Side-chain substitutions in a nanobody modelled against ApaG

The target was the Co2+/Mg2+ efflux protein ApaG from Flavobacteriales, with the sequence: MVTRITSGIKISVETQYKGRFVSSDGPLWVFHYHVTITNQGDRAVKLLRRQWNIWDSGAAPTEVEGDGVIGLQPEMSPGESHSYQSGCHLRSGIGYMRGAYRMRDLVTGNFFEVAIPLFQLIAPQRMN

The starting nanobody, numbered sequentially rather than by an antibody scheme, was: EVQLVESGGGLVQAGGSLRLSCVASGITSFKGLTAWYRQPPGNERDWVATIFGRITAYADSVKGRFTVSRDNAKNTLYLQMNSLEPEDTATYYCWDQARDIWGQGTLVTVSS

Folding the sequences together gives this model.
Amino acid sequence: MVTRITSGIKISVETQYKGRFVSSDGPLWVFHYHVTITNQGDRAVKLLRRQWNIWDSGAAPTEVEGDGVIGLQPEMSPGESHSYQSGCHLRSGIGYMRGAYRMRDLVTGNFFEVAIPLFQLIAPQRMN
Amino acid sequence: EVQLVESGGGLVQAGGSLRLSCVASGITSFKGLTAWYRQPPGNERDWVATIFGRITAYADSVKGRFTVSRDNAKNTLYLQMNSLEPEDTATYYCWDQARDIWGQGTLVTVSS
């Protein structure tokens, strides 16, 4: 589990290796990641957008962005948390993800960015 | 505007079969890797099956019973589900990894 705090917003990420799956056309590595977002600040916030940078040792880096997370733009009052799980399927057993959320302070109306800590996606066989 | 729309869910008895479809609209084609996930009641979304080119992969719990396929000309992802069990009850979602977009889901209920 990796954790980072930006402007009072704590981002924690846990990963789970789901397996390596082989066909005649090559292997696929399946990972899950579970994100917990905790508002440790004193003002309500809303998650508006996400941005990910994905590195796969066997491929060019990719970037994705879009509204919300898993179809939601959660609002979090002070002390509240929001959690979700998603996937990352790689063409190699070694990669990582990092990114940011774009947030809105619901009291001031200001936008701010919250960093998502870099987390590794490493198959157990590659950890030797 | 890109949307994924799942269909084909419903109520089915254990041992039965269903075929789910996921149609992409507002795009010319799916990009790269696409997958099916499911969310059982009260649980988190969990991986079911993936298709990327000719590569297919399945979670252990569905291997041998489910088949994923994709028709790029129709911009449609399919999940053929055979030998359904009550534990397969869930909302099923399709996912386009390149765009990180999800459909709204289709409910599958398997009664004993």

All structures and binding effects were computed, not measured, and may be mistaken.

The first trial put serine in place of Ala98 and glutamate in place of Asp100, both in the nanobody's CDR3. Ala98 had grazed the target's Val64, while Asp100 had lain against Val64 and Arg50, holding the arginine through a salt bridge and a backbone hydrogen bond. The modelled interaction became much weaker. The variant could not be placed reliably, leaving the cause open, and the starting design remained the running best.

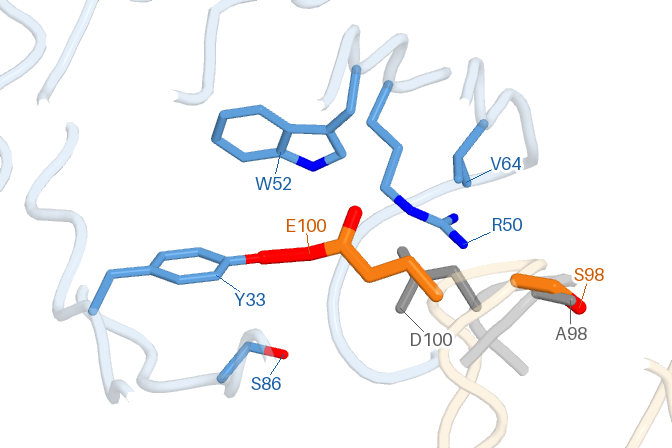
Glutamate in place of Asp100 and serine in place of Ala98, with old side chains gray, new ones orange and target residues, including Arg50 and Val64, blue. Dashes in these pictures mark polar contacts in a single prediction; only those that persist from model to model count as bonds in the text.

The second trial combined valine in place of Ile55 in CDR2 with alanine in place of Gln97 in CDR3. Ile55 had rested on the target's Asp25, and Gln97 had lain against the target's His89 and hydrogen-bonded to its backbone. A large weakening of the modelled interaction followed. No dependable binding geometry emerged, perhaps partly because alanine cannot supply that side-chain hydrogen bond.

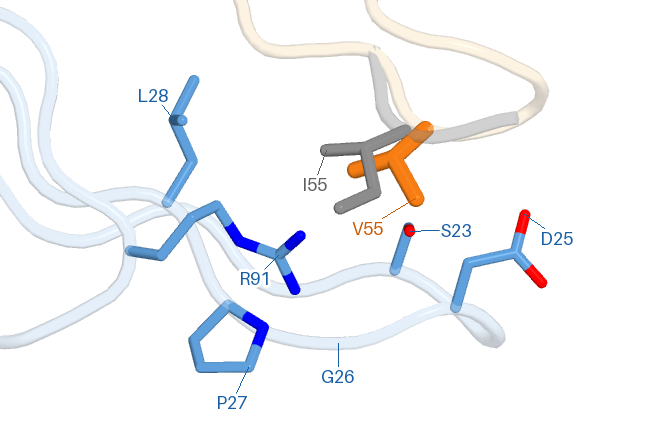
Valine in place of Ile55, overlaid on the earlier pose near the target's Asp25 and Leu28.

Next, threonine was tried in place of both Ala35 in CDR1 and Trp95 in CDR3. The alanine had only brushed the target's His89, whereas the tryptophan had covered Gly87 and His89. The modelled interaction weakened sharply, and the nanobody's position became uncertain. Glycine leaves a strand's surface open to a broad ring, and threonine was probably too small to fill that space.

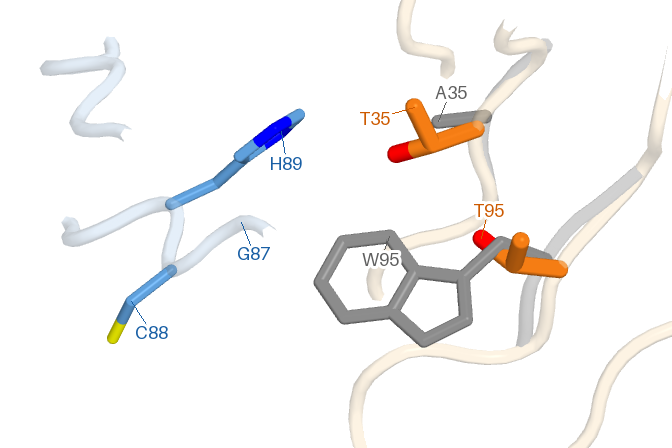
Threonine in place of Trp95 and Ala35, overlaid on the earlier pose beside the target's Gly87 and His89.

The fourth trial placed tryptophan in place of Ile55, the neighbour of the target's Asp25, and isoleucine in place of Gln97, a partner of the target's His89. The modelled interaction was weaker, with no trustworthy arrangement of the two proteins. Isoleucine lacks glutamine's hydrogen-bonding amide, although tryptophan's bulk could equally have interfered.

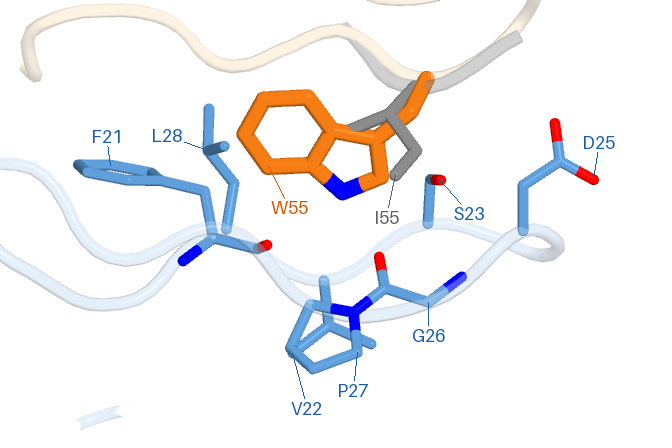
Tryptophan in place of Ile55, overlaid on the earlier pose along the target's Ser23, Asp25 and Gly26.

The fifth trial introduced valine in place of Ala57, which had touched the target's Phe21 from CDR2, and glutamate in place of Asp100, the salt-bridge partner of the target's Arg50. The modelled interaction became much stronger, and this variant became the running best. Val57 reached the target's Val22 and Leu28 as well as Phe21. Glu100 gave up the salt bridge but kept its other contacts and hydrogen-bonded to the target's Tyr33 and Ser86. The nanobody's Tyr37 also settled against the target's His89, and Ile55 against Gly26. Fuller hydrophobic packing and a longer polar reach could both have helped, though the first trial showed that glutamate did not guarantee a gain.

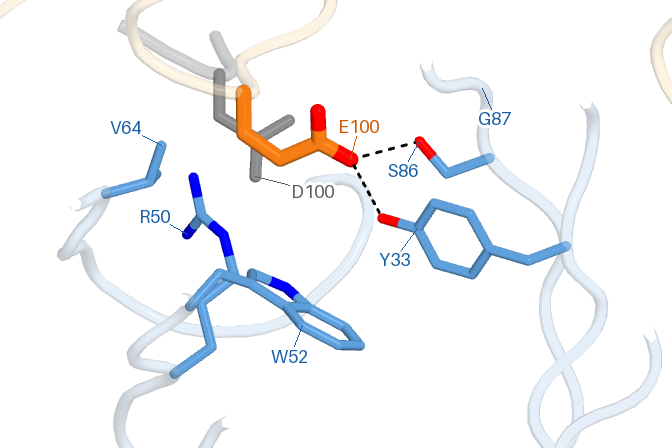
Glutamate in place of Asp100 among the target's Tyr33, Arg50, Val64 and Ser86.

On this new background, the sixth trial used valine in place of Ile55 and histidine in place of Tyr58, both in CDR2. Ile55 now lay against the target's Asp25, Gly26 and Leu28, and Tyr58 skimmed Phe21. The modelled interaction was far weaker, and the complex was poorly defined. Valine at position 55 had now accompanied two losses, suggesting that even one carbon might matter there.

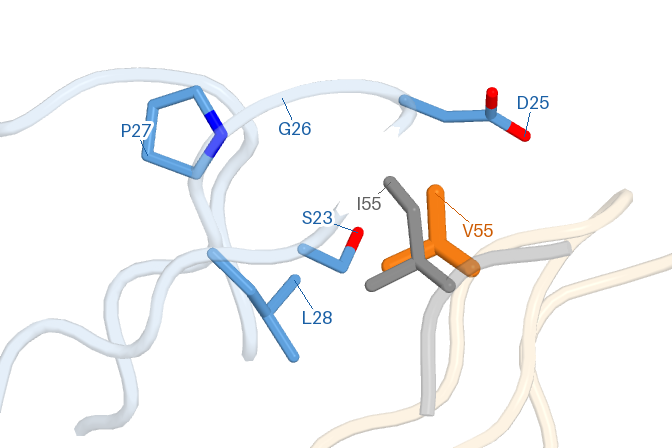
Valine in place of Ile55 near the target's Asp25, Gly26 and Leu28.

Serine in place of Gln97 and phenylalanine in place of Ile101 made up the seventh trial. In CDR3, the glutamine had bonded to the backbone of the target's His89, while the isoleucine had made marginal contact with Arg50. The modelled interaction lost much of its strength, and no reliable placement was found. Serine can form hydrogen bonds but may have been too short to make this one.

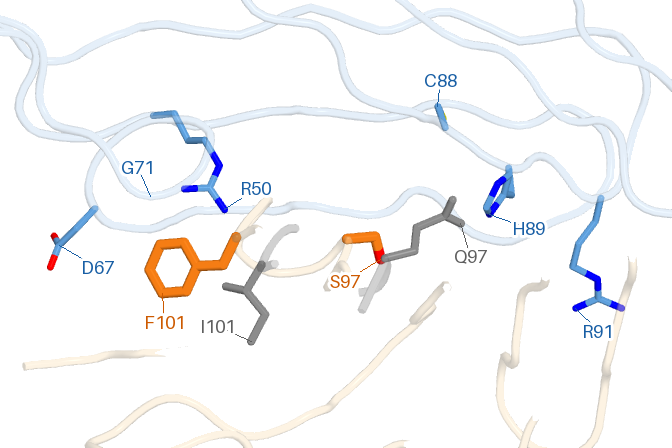
Serine in place of Gln97 and phenylalanine in place of Ile101, with the target's Arg50, Cys88 and His89.

The eighth trial set tyrosine in place of Gln97, beside the target's His89, and aspartate in place of Arg99, which had made a backbone hydrogen bond to the target's Arg50. The result was a much weaker modelled interaction of uncertain geometry. Small, polar, aliphatic and aromatic replacements for Gln97 had all fared poorly, so its length and amide together probably mattered, although none was tested alone.

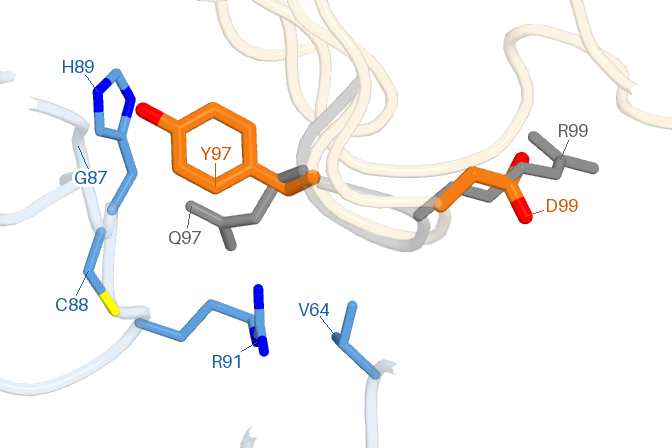
Tyrosine in place of Gln97 and aspartate in place of Arg99, overlaid on the earlier pose near the target's Val64 and His89.

In the ninth trial, methionine stood in place of Thr50 in CDR2 and tyrosine in place of Glu100. Thr50 had touched the target's Leu28 and hydrogen-bonded to His89, and Glu100 had bonded to the target's Tyr33, Ser86 and Arg50. The modelled interaction weakened greatly, leaving no credible pose to inspect. Both substitutions put larger, less polar groups at hydrogen-bonding sites, so either could have been responsible.

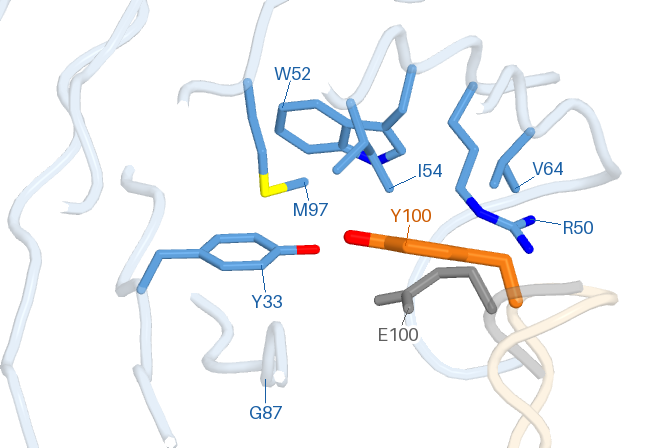
Tyrosine in place of Glu100, overlaid on the earlier pose near the target's Tyr33, Arg50 and Trp52.

The tenth trial paired alanine in place of Phe52, which had leaned on the target's Arg91 from CDR2, with serine in place of Ala98, which had grazed the target's Val64. The modelled interaction grew stronger, and both substitutions were carried into the running best. Ala52 only brushed the target's Leu28 and Arg91, and Ser98 lay lightly against Thr62, Glu63 and Val64. These faint contacts did not explain the gain, but the ring at position 52 appeared dispensable.

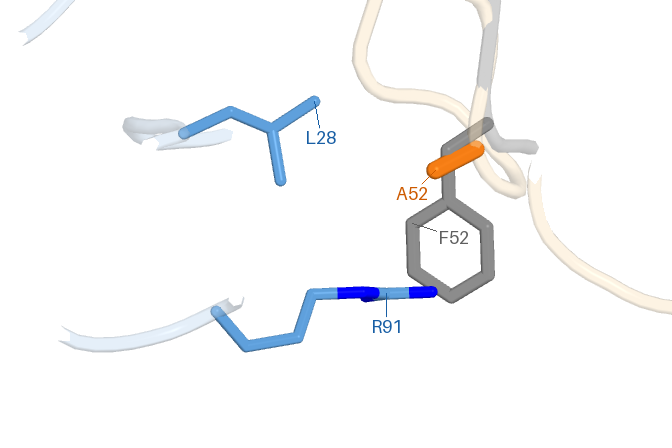
Alanine in place of Phe52 beside the target's Leu28 and Arg91.

The eleventh trial brought glutamate in place of Thr56, a CDR2 residue just touching the target's Ser23, and isoleucine in place of Arg99, whose backbone had bonded to the target's Arg50. The modelled interaction weakened. Both contacts survived, and the nanobody's Ile55, Trp95 and Glu100 gained contacts with the target's Arg91, Ser86 and Ile70, respectively. However, the nanobody's Tyr37 lost its hydrogen bond to His32 and its packing against His89, and Glu100 no longer rested on Arg50. Those losses may have outweighed the gains.

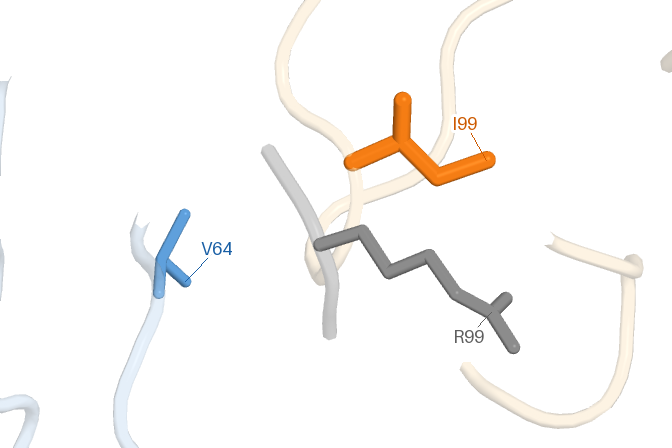
Isoleucine in place of Arg99 near the target's Val64.

For the twelfth trial, serine went in place of Leu33 in CDR1 and threonine in place of Ile55. The leucine had packed against the target's Leu28 and His89, and the isoleucine against Asp25, Gly26 and Leu28. The modelled interaction was considerably weaker. Ser33 scarcely reached its partners, and Thr55 traded packing for hydrogen bonds to the target's Ser23 and Asp25. The nanobody's Tyr37 and Glu100 also lost packing. The new bonds apparently could not repay the loss of nonpolar cover around the target's Leu28.

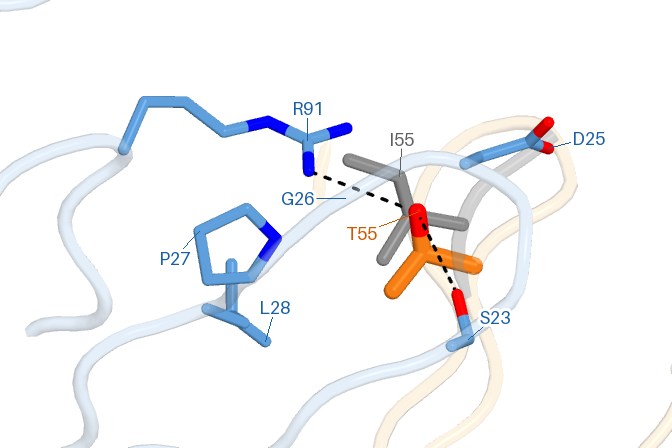
Threonine in place of Ile55 near the target's Ser23, Asp25 and Leu28.

The thirteenth trial tested threonine in place of Trp95, which had covered the target's Gly87 and His89, and glutamine in place of Glu100, which had bonded to Tyr33, Ser86 and Arg50. The modelled interaction fell off steeply, and the pose was unresolved. This second loss with Thr95 supported a need for the large ring, though removing a negative charge near the target's Arg50 might also have contributed.

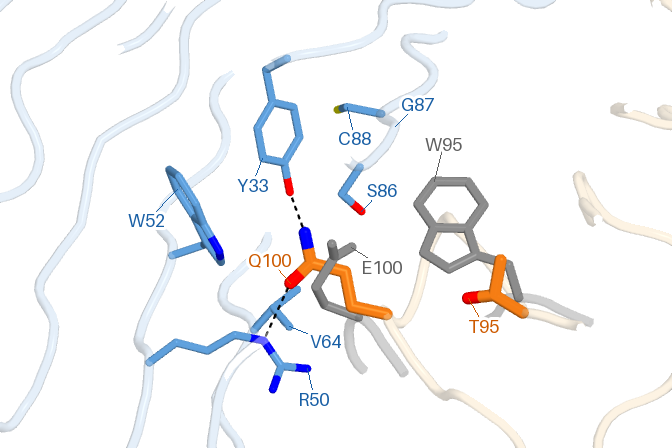
Glutamine in place of Glu100 and threonine in place of Trp95, with the target's Tyr33, Arg50, Ser86 and Gly87.

The fourteenth trial had tyrosine in place of Ala52, lightly touching the target's Leu28 and Arg91, and aspartate in place of Glu100, the partner of Tyr33, Ser86 and Arg50. The modelled interaction was essentially unchanged, and the running best was retained. Tyr52 lay against the target's Arg91. Asp100 regained the salt bridge to Arg50 but lost the bonds to Tyr33 and Ser86, and the nanobody's Trp102 left Ser86. Either acid therefore seemed workable at position 100, pointing tentatively to Val57 as the source of the fifth trial's gain.

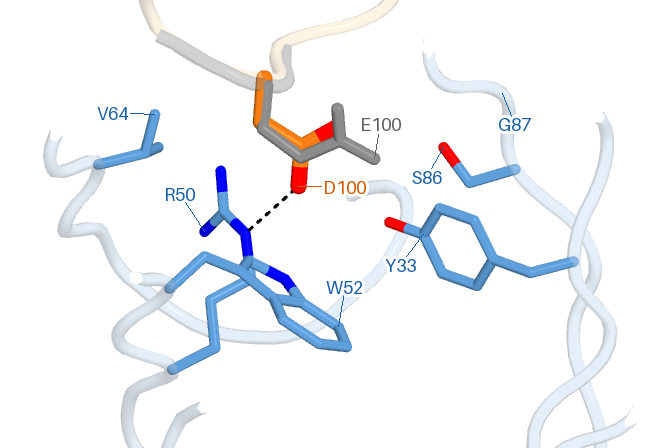
Aspartate in place of Glu100 among the target's Tyr33, Arg50 and Ser86.

Asparagine in place of Ile55 was joined in the fifteenth trial by valine in place of Ile101. The former isoleucine had contacted the target's Asp25, Gly26 and Leu28, and the latter had grazed Arg50. The modelled interaction became far weaker. Val101 kept its light contact, while Asn55 stayed against the target's Asp25 and hydrogen-bonded to Ser23 and the Gly26 backbone. It no longer packed against Leu28, and the nanobody's Arg54 lost its packing with Asp25. Again, polar bonds seemed a poor exchange for isoleucine's fit.

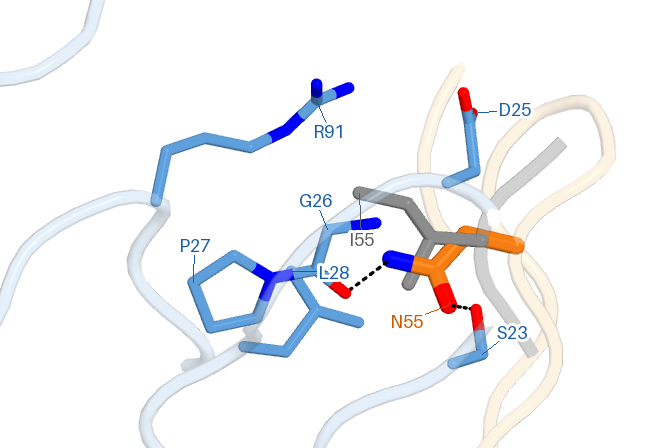
Asparagine in place of Ile55 beside the target's Ser23, Asp25 and Gly26.

The sixteenth trial changed the same residues, near the target's Asp25 loop and Arg50, using phenylalanine in place of Ile55 and valine in place of Ile101. Here the modelled interaction weakened markedly. Phe55 added contacts with the target's Ser23, Pro27 and Arg91, and the nanobody's Thr56 gained a backbone bond to Ser23. Yet the nanobody's Tyr37, Thr50 and Arg54 lost contacts with His32, His89 and Asp25, respectively. The ring may have shifted the binder, although Val101, shared with the preceding trial, could not be excluded as the cause.

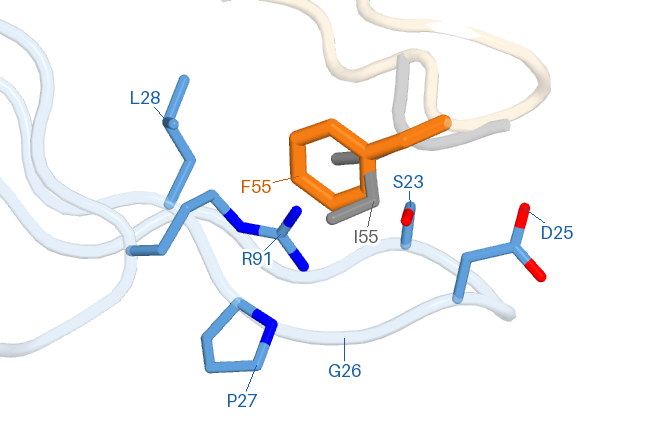
Phenylalanine in place of Ile55 against the target's Ser23, Asp25, Pro27, Leu28 and Arg91.

The seventeenth trial placed arginine in place of Ala52, near the target's Leu28 and Arg91, and glutamate in place of Arg99, the backbone partner of the target's Arg50. A far weaker modelled interaction resulted, without a well-defined complex. Arg52 may have been repelled by the target's Arg91, but every replacement of Arg99 had also accompanied a loss.

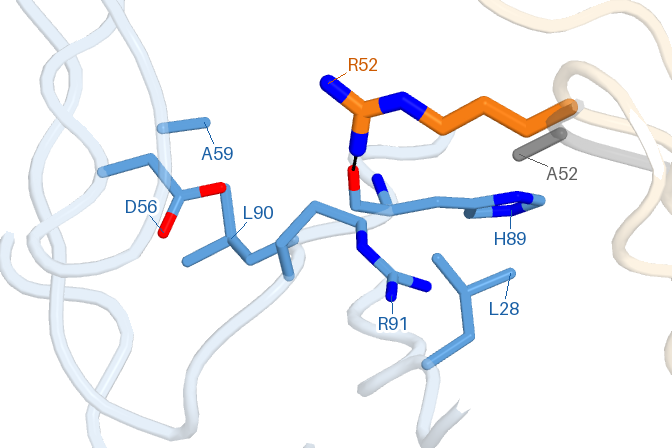
Arginine in place of Ala52 near the target's Leu28 and Arg91.

The eighteenth trial combined glutamine in place of Leu33, which had rested on the target's Leu28 and His89, with aspartate in place of Ala52, close to Leu28 and Arg91. The modelled interaction was much weaker, and the placement was unreliable. As both charges had now fared badly at position 52, simple repulsion seemed insufficient, and polar groups beside the target's Leu28 were a plausible common problem.

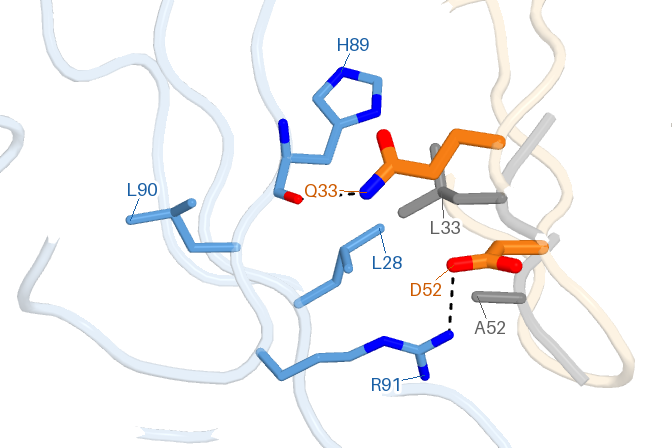
Glutamine in place of Leu33 and aspartate in place of Ala52, with the target's Leu28, His89 and Arg91.

The best design overall came from the tenth trial and carried Ala52, Val57, Ser98 and Glu100. Its interface was confidently predicted, and its modelled interaction was much stronger than that of the starting nanobody. Its sequence was: EVQLVESGGGLVQAGGSLRLSCVASGITSFKGLTAWYRQPPGNERDWVATIAGRITVYADSVKGRFTVSRDNAKNTLYLQMNSLEPEDTATYYCWDQSREIWGQGTLVTVSS

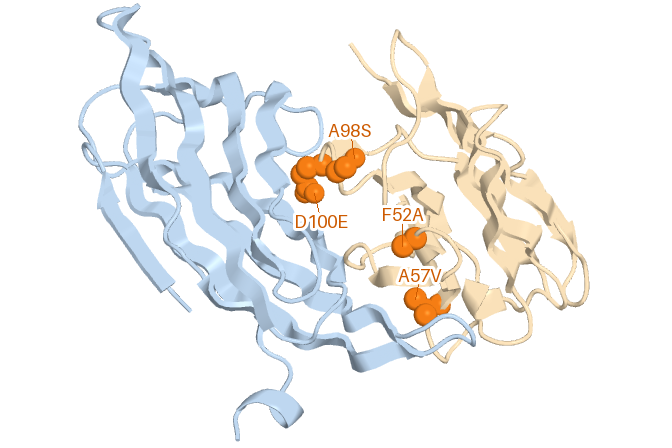
The final complex, with the target pale blue, the nanobody pale orange and the side chains that differ from the start as orange spheres.

Although all substitutions came in pairs, the predictions favored a consistent pattern. The target's His89 was surrounded by the binder's Leu33, Trp47 and Trp95, with hydrogen bonds from Tyr37, Thr50 and Gln97. The target's Phe21, Val22 and Leu28 suited moderate aliphatic side chains, supplied by the binder's Leu33, Ile55 and Val57. The target's Arg50 suited an acid at binder position 100, and the target's Lys18 paired with the binder's Asp46, which was never varied. Binder position 52 accepted alanine or an aromatic ring. The predictions argued against shrinking the binder's Trp95, replacing its Gln97, Ile55 or Arg99, and bringing charged or polar groups to positions 33 and 52. Added contacts were not favored when they came at the expense of those around the target's His89.